Engineer: What is the target, and where does the binder sit on it?

Analyst: It is a protein phosphatase from asterid plants, possibly just one domain. The binder, a nanobody, covers some exposed strands with its CDR2 and framework, while its CDR3 reaches across to neighboring helices. All structures and binding outcomes here are computed, not measured.

Engineer: The target sequence is: MVAGSLYLPKEDKLKPRGEDAHFICREENTIGVADGVGGWAKRGVDAGEYARDLMTYSIIALHNQPKGAVDPKMVLYQAYSNTKAKGSSTACIITLTANVLRAINVGDSGFKVIRGGKIVYQSPIQQSSFNCPYQLGNDIGHPNIAMDLEVAVEAGDIVVAGTDGLLDNMHGSEIEEVINRSMVEGEEDPQQLACSIANLALYNSFDKYTDTPYSLAARKAGHAHRGGKVDDITVIVAFIRKT

The starting nanobody is: DVQLVESGGGLVQAGGSLRLSCAASGFTSEYDQLYWGRQAPGKGREWVSGIQLLAAAIAYASSVKGRFTISRDNAKNTLYLQMNNLKPEDTALYYCVKVVRVLDPDGKTDELVDYWGQGTQVTVSS

Backbone model:
């Protein structure tokens, strides 16, 4: 698969690098995202450090896997055991083997598969309550709470992965519209598509009036909220190519 | 109205097996997501296993993978969960959920709408 990404950290002088982390490993057809859980800031803990270390150790564990036989569950287990920073985060690690995406997911990060300009798959969300994702960390959560996902894919499919900064601020129809416009204009660069999606998510995150996935979920949970949610935004776009 | 009715729960000894069924009324498209969740007494809801037909996608919580098998009978509009090698920690109320993607009439926004069953109790004795 061929991938590009954009990371837009929330402006915060205390956390200039934000609390998200991600990677793209072209050689192993593997991508990953992590979202540091913000509640740790009250305890003086930078959850972004946990997320960054988890992704760093995921890359290390990934390179220890047999070539062409990456197991994302084993990658996450090894990364989890080696990550010693305080804090917690979500995790979503996705690998392509032949025509199957294999993924391991903890929390409310995730991905969508678009085929012919239409979403054909959306990864499940793990939360204990509204805006309270399942998470990994020292003394909190364990990789055995993860979801093991397998998804059949075809050449020409587009994978859009991200943290909740993407998923809370973009309707599926908006992602489809950006992708469909890109296809009409002949755009074949996943980096450009990642930029387009991330910038629309950023625009929506500052909107105070138009409903987003976040505002609809908040209303169902009994909260009066309109518009988007300002957050760290991570978007990875991957094109599935013929082998 | 969409109705989801679970059955097949009961009391079983550790190491035993049960097969849960979820009968769905109303239309079910290949775009819908169907899944099983569970909730133990005094604990939060736990996602267990799901299916999305259009992408031939099947998923399991890591804690149940290899022991549980999800399947669907399209002719009967019924979702199944075969649970083998049951453990006391599998004791919970098991419920099925149908998630439908609904577009607003203007086609500019969309929403995921959940439909929930009442649940069927599974109790695993040690």
């Amino acid at each position: 698969m061929v991938a590009g990404s954009l990371y837009l950290p929330k402006e915060d002088k205390l956390k200039p690098r934000g609390e998200d982390a991600h990677f793209i490993c072209r050689e192993e057809n593997t991508i990953g995202v992590a979202d540091g859980v913000g509640g740790w800031a009250k305890r003086g803990v930078d959850a972004g450090e946990y997320a960054r270390d988890l992704m760093t150790y995921s890359i290390i564990a990934l390179h220890n896997q047999p070539k062409g036989a990456v197991d994302p569950k084993m990658v996450l287990y090894q990364a989890y055991s080696n990550t010693k920073a305080k804090g917690s985060s979500t995790a979503c690690i996705i690998t392509l083997t032949a025509n199957v995406l294999r993924a391991i997911n903890v929390g409310d990060s995730g991905f969508k598969v678009i085929r012919g300009g239409k979403i054909v798959y959306q990864s499940p969300i793990q939360q204990s309550s509204f805006n309270c994702p399942y998470q990994l960390g020292n003394d909190i959560g364990h990789p055995n709470i993860a979801m093991d996902l397998e998804v059949a894919v075809e050449a020409g499919d587009i994978v859009v992965a991200g943290t909740d900064g993407l998923l809370d601020n973009m309707h599926g129809s908006e992602i489809e519209e950006v992708i469909n416009r890109s296809m009409v204009e002949g755009e074949e660069d996943p980096q450009q598509l990642a930029c387009s999606i991330a910038n629309l998510a950023l625009y929506n995150s500052f909107d105070k009036y138009t409903d987003t996935p976040y505002s609809l979920a908040a209303r169902k949970a009994g909260h009066a909220h309109r518009g988007g949610k300002v957050d760290d935004i991570t978007v990875i776009v991957a094109f599935i190519r013929k082998t | 109205d969409v109705q989801l009715v679970e059955s097949g729960g009961g009391l079983v000894q550790a190491g035993g097996s049960l097969r849960l069924s979820c009968a769905a009324s109303g239309f079910t498209s290949e775009y819908d997501q169907l899944y099983w969740g569970r909730q133990a007494p005094g604990k939060g809801r736990e996602w267990v296993s799901g299916i999305q037909l259009l992408a031939a996608a099947i998923a399991y919580a890591s804690s149940v993978k290899g022991r549980f098998t999800i399947s669907r009978d399209n002719a009967k509009n019924t979702l199944y969960l075969q649970m083998n090698n049951l453990k006391p920690e599998d004791t919970a109320l098991y419920y099925c959920v149908k998630v439908v993607r609904v577009l607003d009439p203007d086609g500019k926004t969309d929403e995921l709408v959940d439909y929930w069953g009442q649940g069927t109790q599974v109790t695993v004795s040690s």

Numbering runs sequentially along each chain, with no antibody scheme. The first step mutates threonine 109 to tryptophan in CDR3. Is that variant predicted to be a stronger binder?

Analyst: No, it is predicted to bind about as well. Tryptophan rests against the target's His171 just as threonine does, so the large ring finds no new partner. The binder's Lys108 also loses a backbone hydrogen bond to the target's Ser173. The starting design remains the current lead.

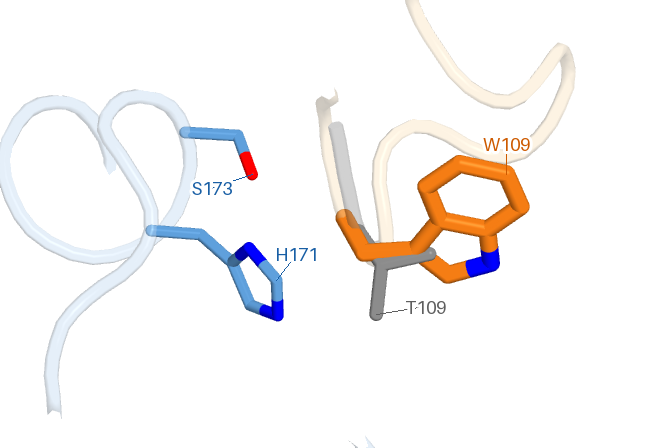
Threonine 109 to tryptophan near the target's His171 and Ser173, with the old side chain gray, the new one orange and target residues blue. Dashes in these pictures mark polar contacts in a single prediction; a bond that most other predictions lack is treated as absent in the text.

Engineer: Next door, is aspartate 110 to threonine an upgrade?

Analyst: No, a large predicted downgrade, with no reliable placement on the target. Asp110 hydrogen-bonds to the target's Ser173 side chain and to the backbone of Gly172 and Ser173, where a helix begins. Exposed backbone amides there suit a negative charge, which threonine lacks.

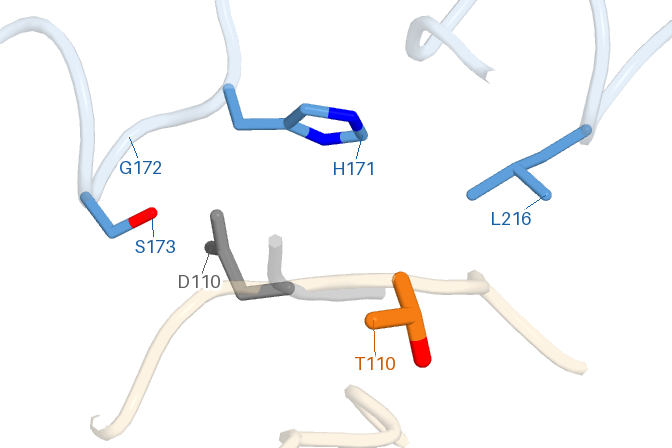
Aspartate 110 to threonine, with the target's His171, Gly172 and Ser173.

Engineer: In CDR2, does alanine 55 to phenylalanine sacrifice predicted binding strength?

Analyst: Yes, predicted strength falls sharply, and the docking becomes uncertain. Ala55 touches the target's Tyr121 and makes a backbone hydrogen bond with Ala152. A rigid aromatic ring may be too bulky to fit against those strands.

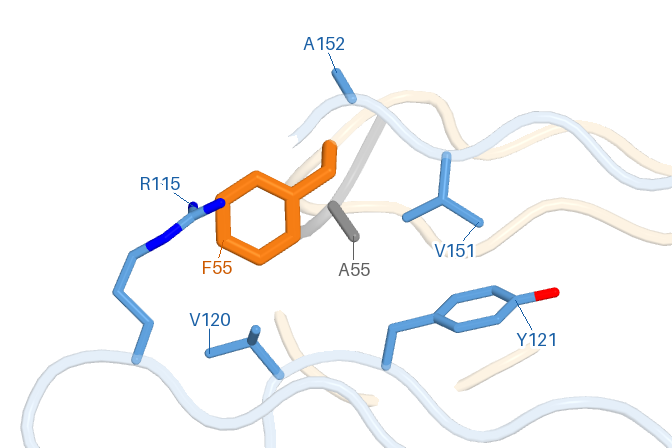
Alanine 55 to phenylalanine, with the target's Val120, Tyr121 and Ala152.

Engineer: Is the aspartate 110 to glutamate variant expected to be a stronger binder?

Analyst: No, it is modelled to bind about as well, so the current lead stands. Glutamate keeps the hydrogen bonds to the target's Gly172 and Ser173 backbone, though the bond to the serine side chain goes, as does contact between the binder's Glu111 and the target's Leu216. The carboxylate seems to matter more than its exact reach.

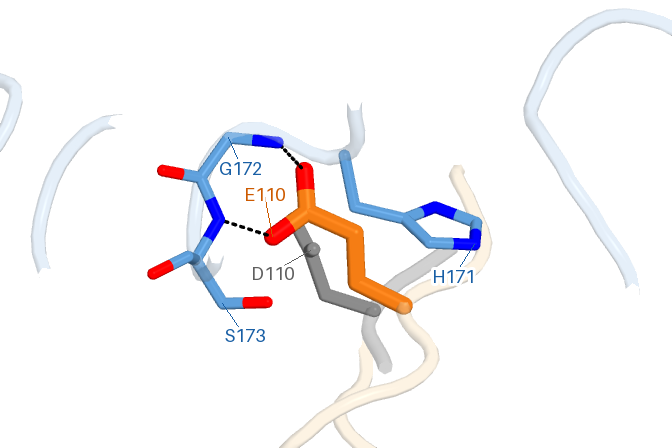
Aspartate 110 to glutamate, with the target's His171, Gly172 and Ser173.

Engineer: Would alanine 57 to leucine, in CDR2, be an upgrade?

Analyst: No, a steep computed downgrade that leaves no trustworthy complex. The methyl group of Ala57 nestles against the target's Tyr121 and Val151. There is probably no room for leucine's three extra carbons.

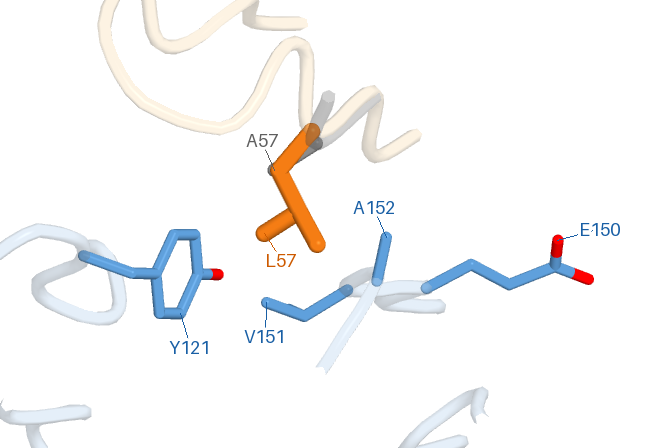
Alanine 57 to leucine, overlaid on the current lead's pose, with the target's Tyr121 and Val151.

Engineer: Does aspartate 110 to arginine cost modelled binding strength?

Analyst: Yes, the predicted cost is heavy, and no convincing binding mode emerges. Arginine is long, positive and a hydrogen-bond donor, so it is unlikely to replace an acceptor facing the target's Gly172 and Ser173 backbone. That fits with glutamate being tolerated and threonine not.

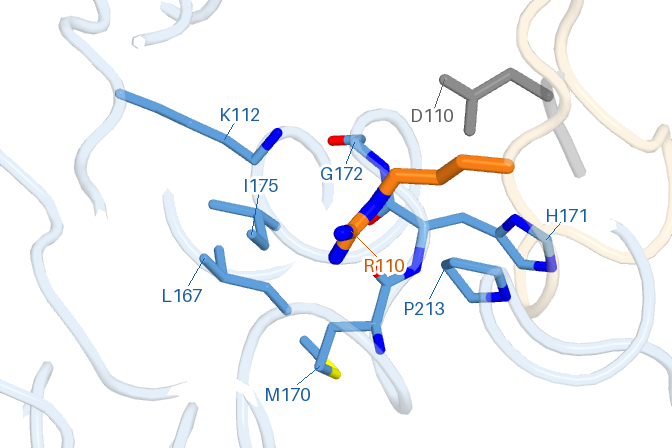
Aspartate 110 to arginine, overlaid on the current lead's pose, with the target's His171, Gly172 and Ile175.

Engineer: Is alanine 55 to leucine predicted to make a stronger binder?

Analyst: Yes, stronger in the prediction, and it becomes the current lead. Leu55 leans on the target's Val120, giving up alanine's contacts with Tyr121 and Ala152. The binder's Ala57 also loses the target's Val151, and its Ile58 loses a backbone bond to Glu150. Those losses leave the gain only partly explained, but leucine may cover nonpolar surface while adapting better than phenylalanine's ring.

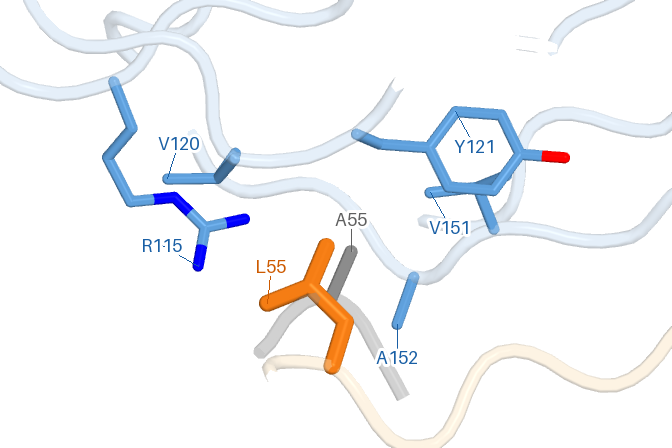
Alanine 55 to leucine, with the target's Val120, Tyr121, Val151 and Ala152.

Engineer: From there, is leucine 55 to asparagine an upgrade?

Analyst: No, a major predicted downgrade, with the nanobody's position left in doubt. Asparagine is close to leucine in size but brings a polar amide to the target's Val120. That suggests nonpolar character matters here.

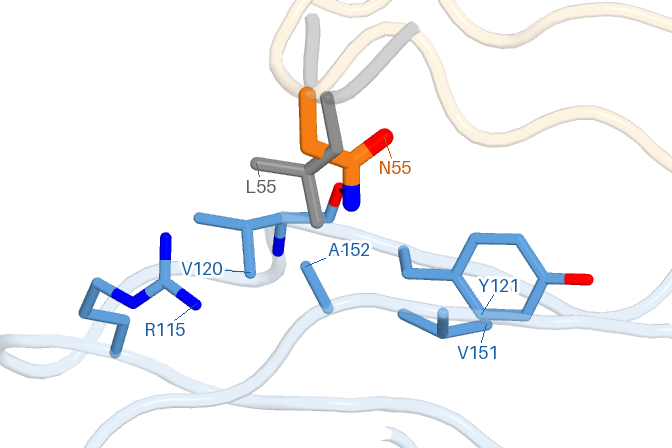
Leucine 55 to asparagine, with the target's Val120, Tyr121 and Val151.

Engineer: Does leucine 55 to aspartate sacrifice computed strength?

Analyst: Yes, a great deal of predicted strength is sacrificed, and no dependable complex forms. Replacing leucine's contact with the target's Val120 by a charge probably means shedding water with little in return. The target's nearby Arg115 does not appear to compensate.

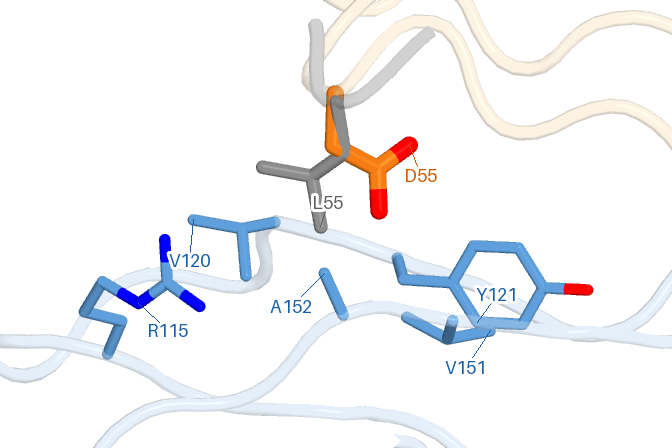
Leucine 55 to aspartate, overlaid on the current lead's pose, with the target's Arg115, Val120 and Val151.

Engineer: Back in CDR3, is the leucine 112 to glycine variant modelled as a stronger binder?

Analyst: No, it is predicted to be weaker. Leu112 only grazes the target's Gln122, and glycine makes no lasting contact, although the binder's Gly107 gains a backbone bond to the target's Ser173. So small a loss hardly explains the result, but glycine may loosen the loop.

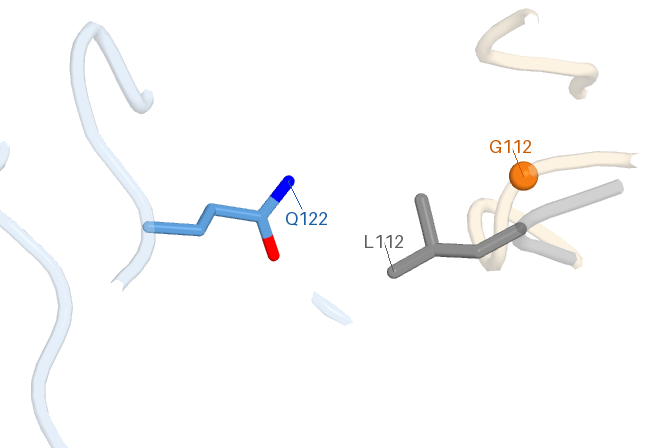
Leucine 112 to glycine, with the target's Gln122.

Engineer: Is glutamine 52 to aspartate, in CDR2, an upgrade?

Analyst: No, a severe modelled downgrade, without a credible docked arrangement. Gln52 lies against the target's Tyr121 and hydrogen-bonds to the backbone of Gln122. Aspartate is shorter, charged and unable to donate a side-chain hydrogen bond, so it probably serves neither role.

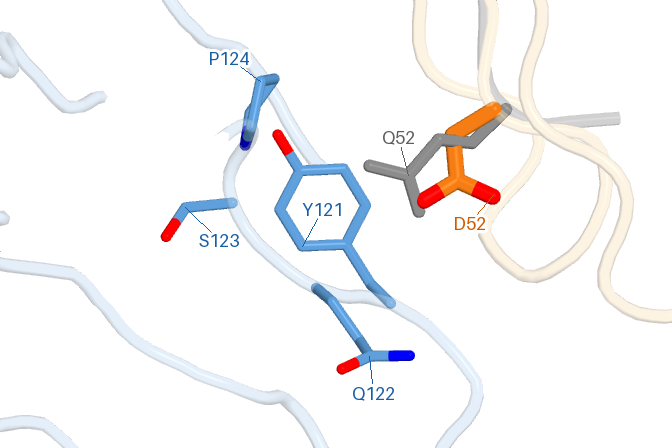
Glutamine 52 to aspartate, overlaid on the current lead's pose, with the target's Tyr121 and Gln122.

Engineer: Does threonine 109 to isoleucine give up predicted binding strength?

Analyst: No, predicted strength improves, and this variant, which keeps Leu55, becomes the current lead. Ile109 still sits against the target's His171. Farther away, the binder's Gln33 gains contact with the target's Tyr121 and bonds to the Gln122 backbone, while the binder's Gln52 switches its bond from that backbone to Val120's. A compact, branched hydrophobe may seat CDR3 better than threonine or tryptophan, though the local contact doesn't show why.

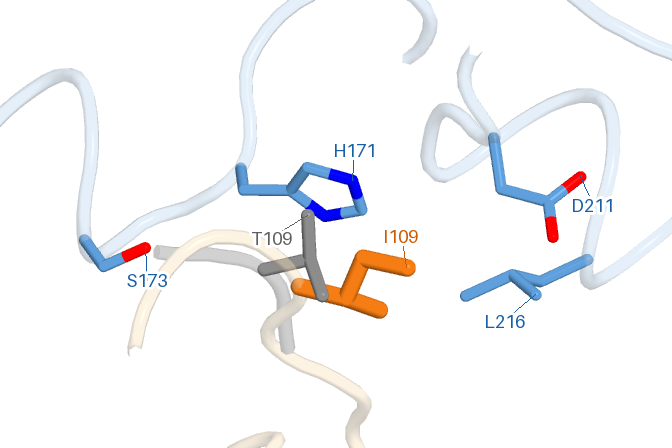
Threonine 109 to isoleucine, with the target's His171, Asp211 and Leu216.

Engineer: Is glutamate 111 to isoleucine, also in CDR3, expected to make a stronger binder?

Analyst: No, a much weaker one by prediction. Both side chains touch the target's Leu216, but only glutamate forms a salt bridge with Lys220. Losing that charge pair is the likely cause.

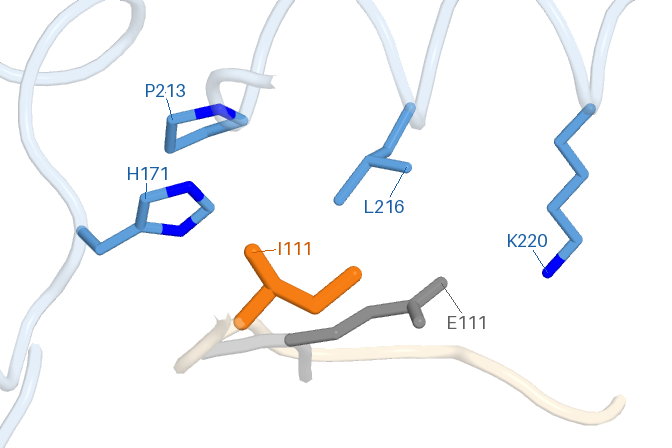
Glutamate 111 to isoleucine, with the target's Leu216 and Lys220.

Engineer: Is isoleucine 58 to leucine, in CDR2, an upgrade?

Analyst: Yes, a predicted upgrade, and it joins Leu55 and Ile109 in the current lead. The backbone bond from position 58 to the target's Glu150, which has reappeared by this step, is present with either residue. The binder's Ala59 loses its packing against the target's Leu149. The contacts don't explain the gain, though moving the side chain's branch point may subtly adjust the binder's strand.

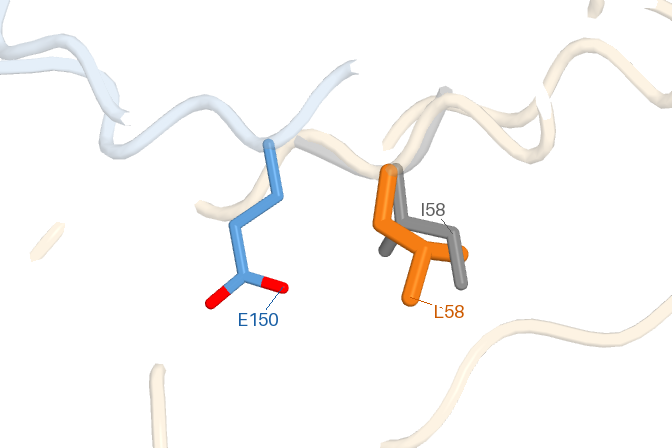
Isoleucine 58 to leucine, with the target's Glu150.

Engineer: Does reverting leucine 55 to alanine sacrifice modelled strength?

Analyst: Yes, predicted strength is sacrificed. In the current lead, Leu55 contacts the target's Val113, Val120, Tyr121 and Val151, and bonds to Ala152 through its backbone. Alanine keeps only Val120 and that bond. The binder's Gln33 and Tyr35 also lose their contacts, while its Gln52 and Leu112 gain hydrogen bonds to the target's Gln122 and Lys220, respectively. Those gains apparently cannot make up for an underfilled hydrophobic patch.

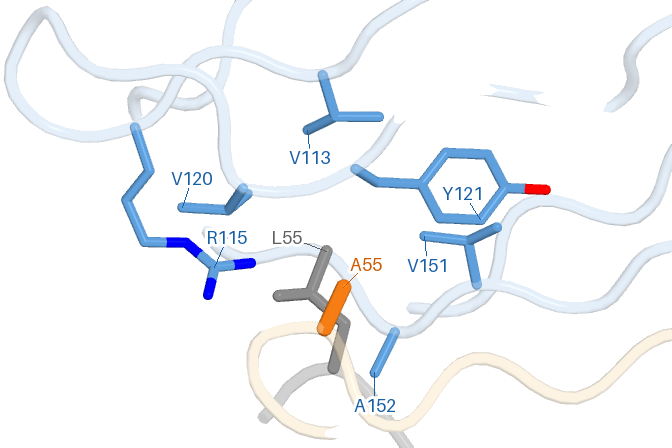
Leucine 55 to alanine, with the target's Val113, Val120, Tyr121 and Val151.

Engineer: Is the alanine 59 to isoleucine variant, in CDR2, predicted to be a stronger binder?

Analyst: No, it is expected to bind about as well, and the current lead keeps alanine. Ala59 just brushes the target's Met147, Asp148 and Leu149, whereas isoleucine presses against Pro124, Met147 and Leu149. There seems to be room here, but filling it brings no clear benefit.

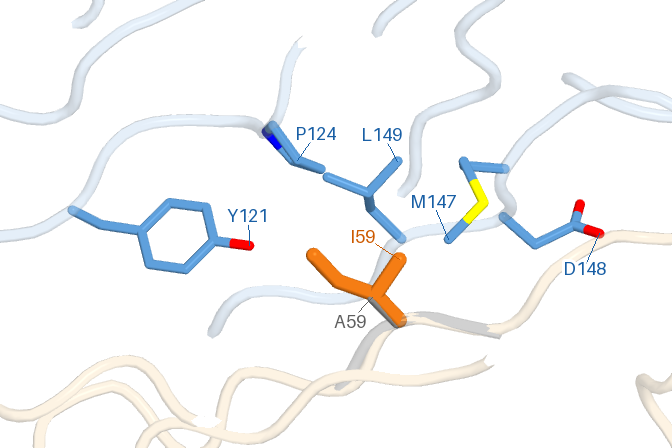
Alanine 59 to isoleucine, with the target's Pro124, Met147 and Leu149.

Engineer: Is leucine 55 to arginine an upgrade?

Analyst: No, a drastic predicted downgrade, with no well-defined complex. It replaces leucine's packing among the target's valines and Tyr121 with a long, positive side chain near Arg115. Since aspartate and asparagine also fare badly, polarity looks like a problem whatever the charge.

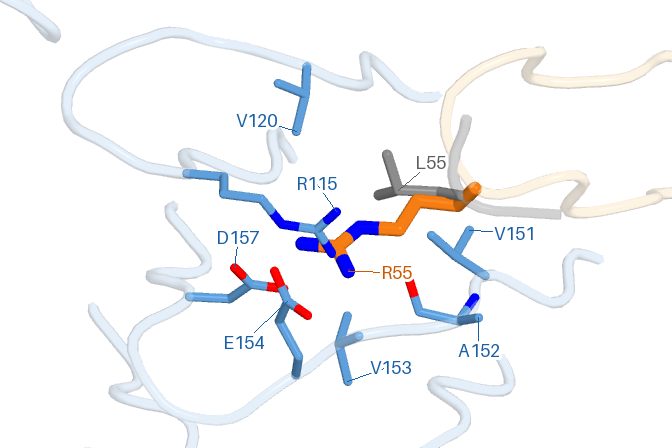
Leucine 55 to arginine, overlaid on the current lead's pose, with the target's Arg115, Val120 and Val151.

Engineer: Which design comes out best overall?

Analyst: The one combining alanine 55 to leucine, threonine 109 to isoleucine and isoleucine 58 to leucine. It is predicted to bind far better than the starting design, with a confidently modelled interface. Its sequence is: DVQLVESGGGLVQAGGSLRLSCAASGFTSEYDQLYWGRQAPGKGREWVSGIQLLLAALAYASSVKGRFTISRDNAKNTLYLQMNNLKPEDTALYYCVKVVRVLDPDGKIDELVDYWGQGTQVTVSS

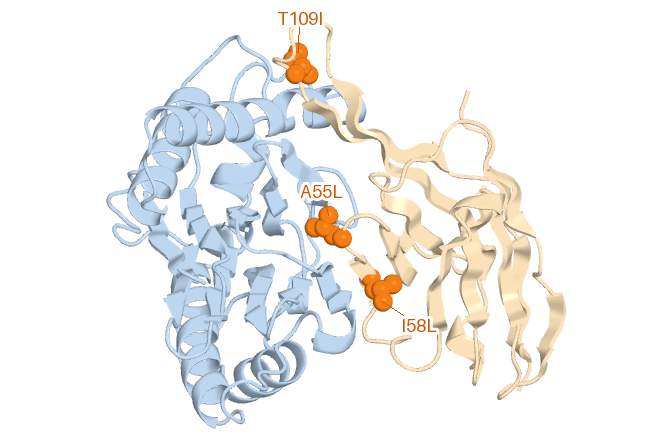
The whole final complex, with the target pale blue, the binder pale orange and the side chains that differ from the start as orange spheres.

Engineer: So what does this target want from a binder?

Analyst: On the strands, the predictions favor leucine at binder position 55, filling the patch formed by the target's Val113, Val120, Tyr121 and Val151. Alanine does less well there, and phenylalanine and the polar or charged residues tried do far worse. Nearby, they favor a small residue at 57, glutamine over aspartate at 52, and leucine at 58, while 59 accepts alanine or isoleucine. Backbone hydrogen bonds from the binder's Leu55, Leu58 and Tyr60 line up along the target's Ala152, Glu150 and Asp148. The binder's Trp47 and Ser62 and its Arg101 salt bridge to the target's Glu176 also persist, though no step tests them.

In CDR3, the predictions favor isoleucine at 109 against the target's His171, aspartate or glutamate at 110 facing the start of the helix, and glutamate at 111 paired with Lys220. They argue against removing either negative charge, putting glycine at 112, or assuming that more contact means higher predicted affinity.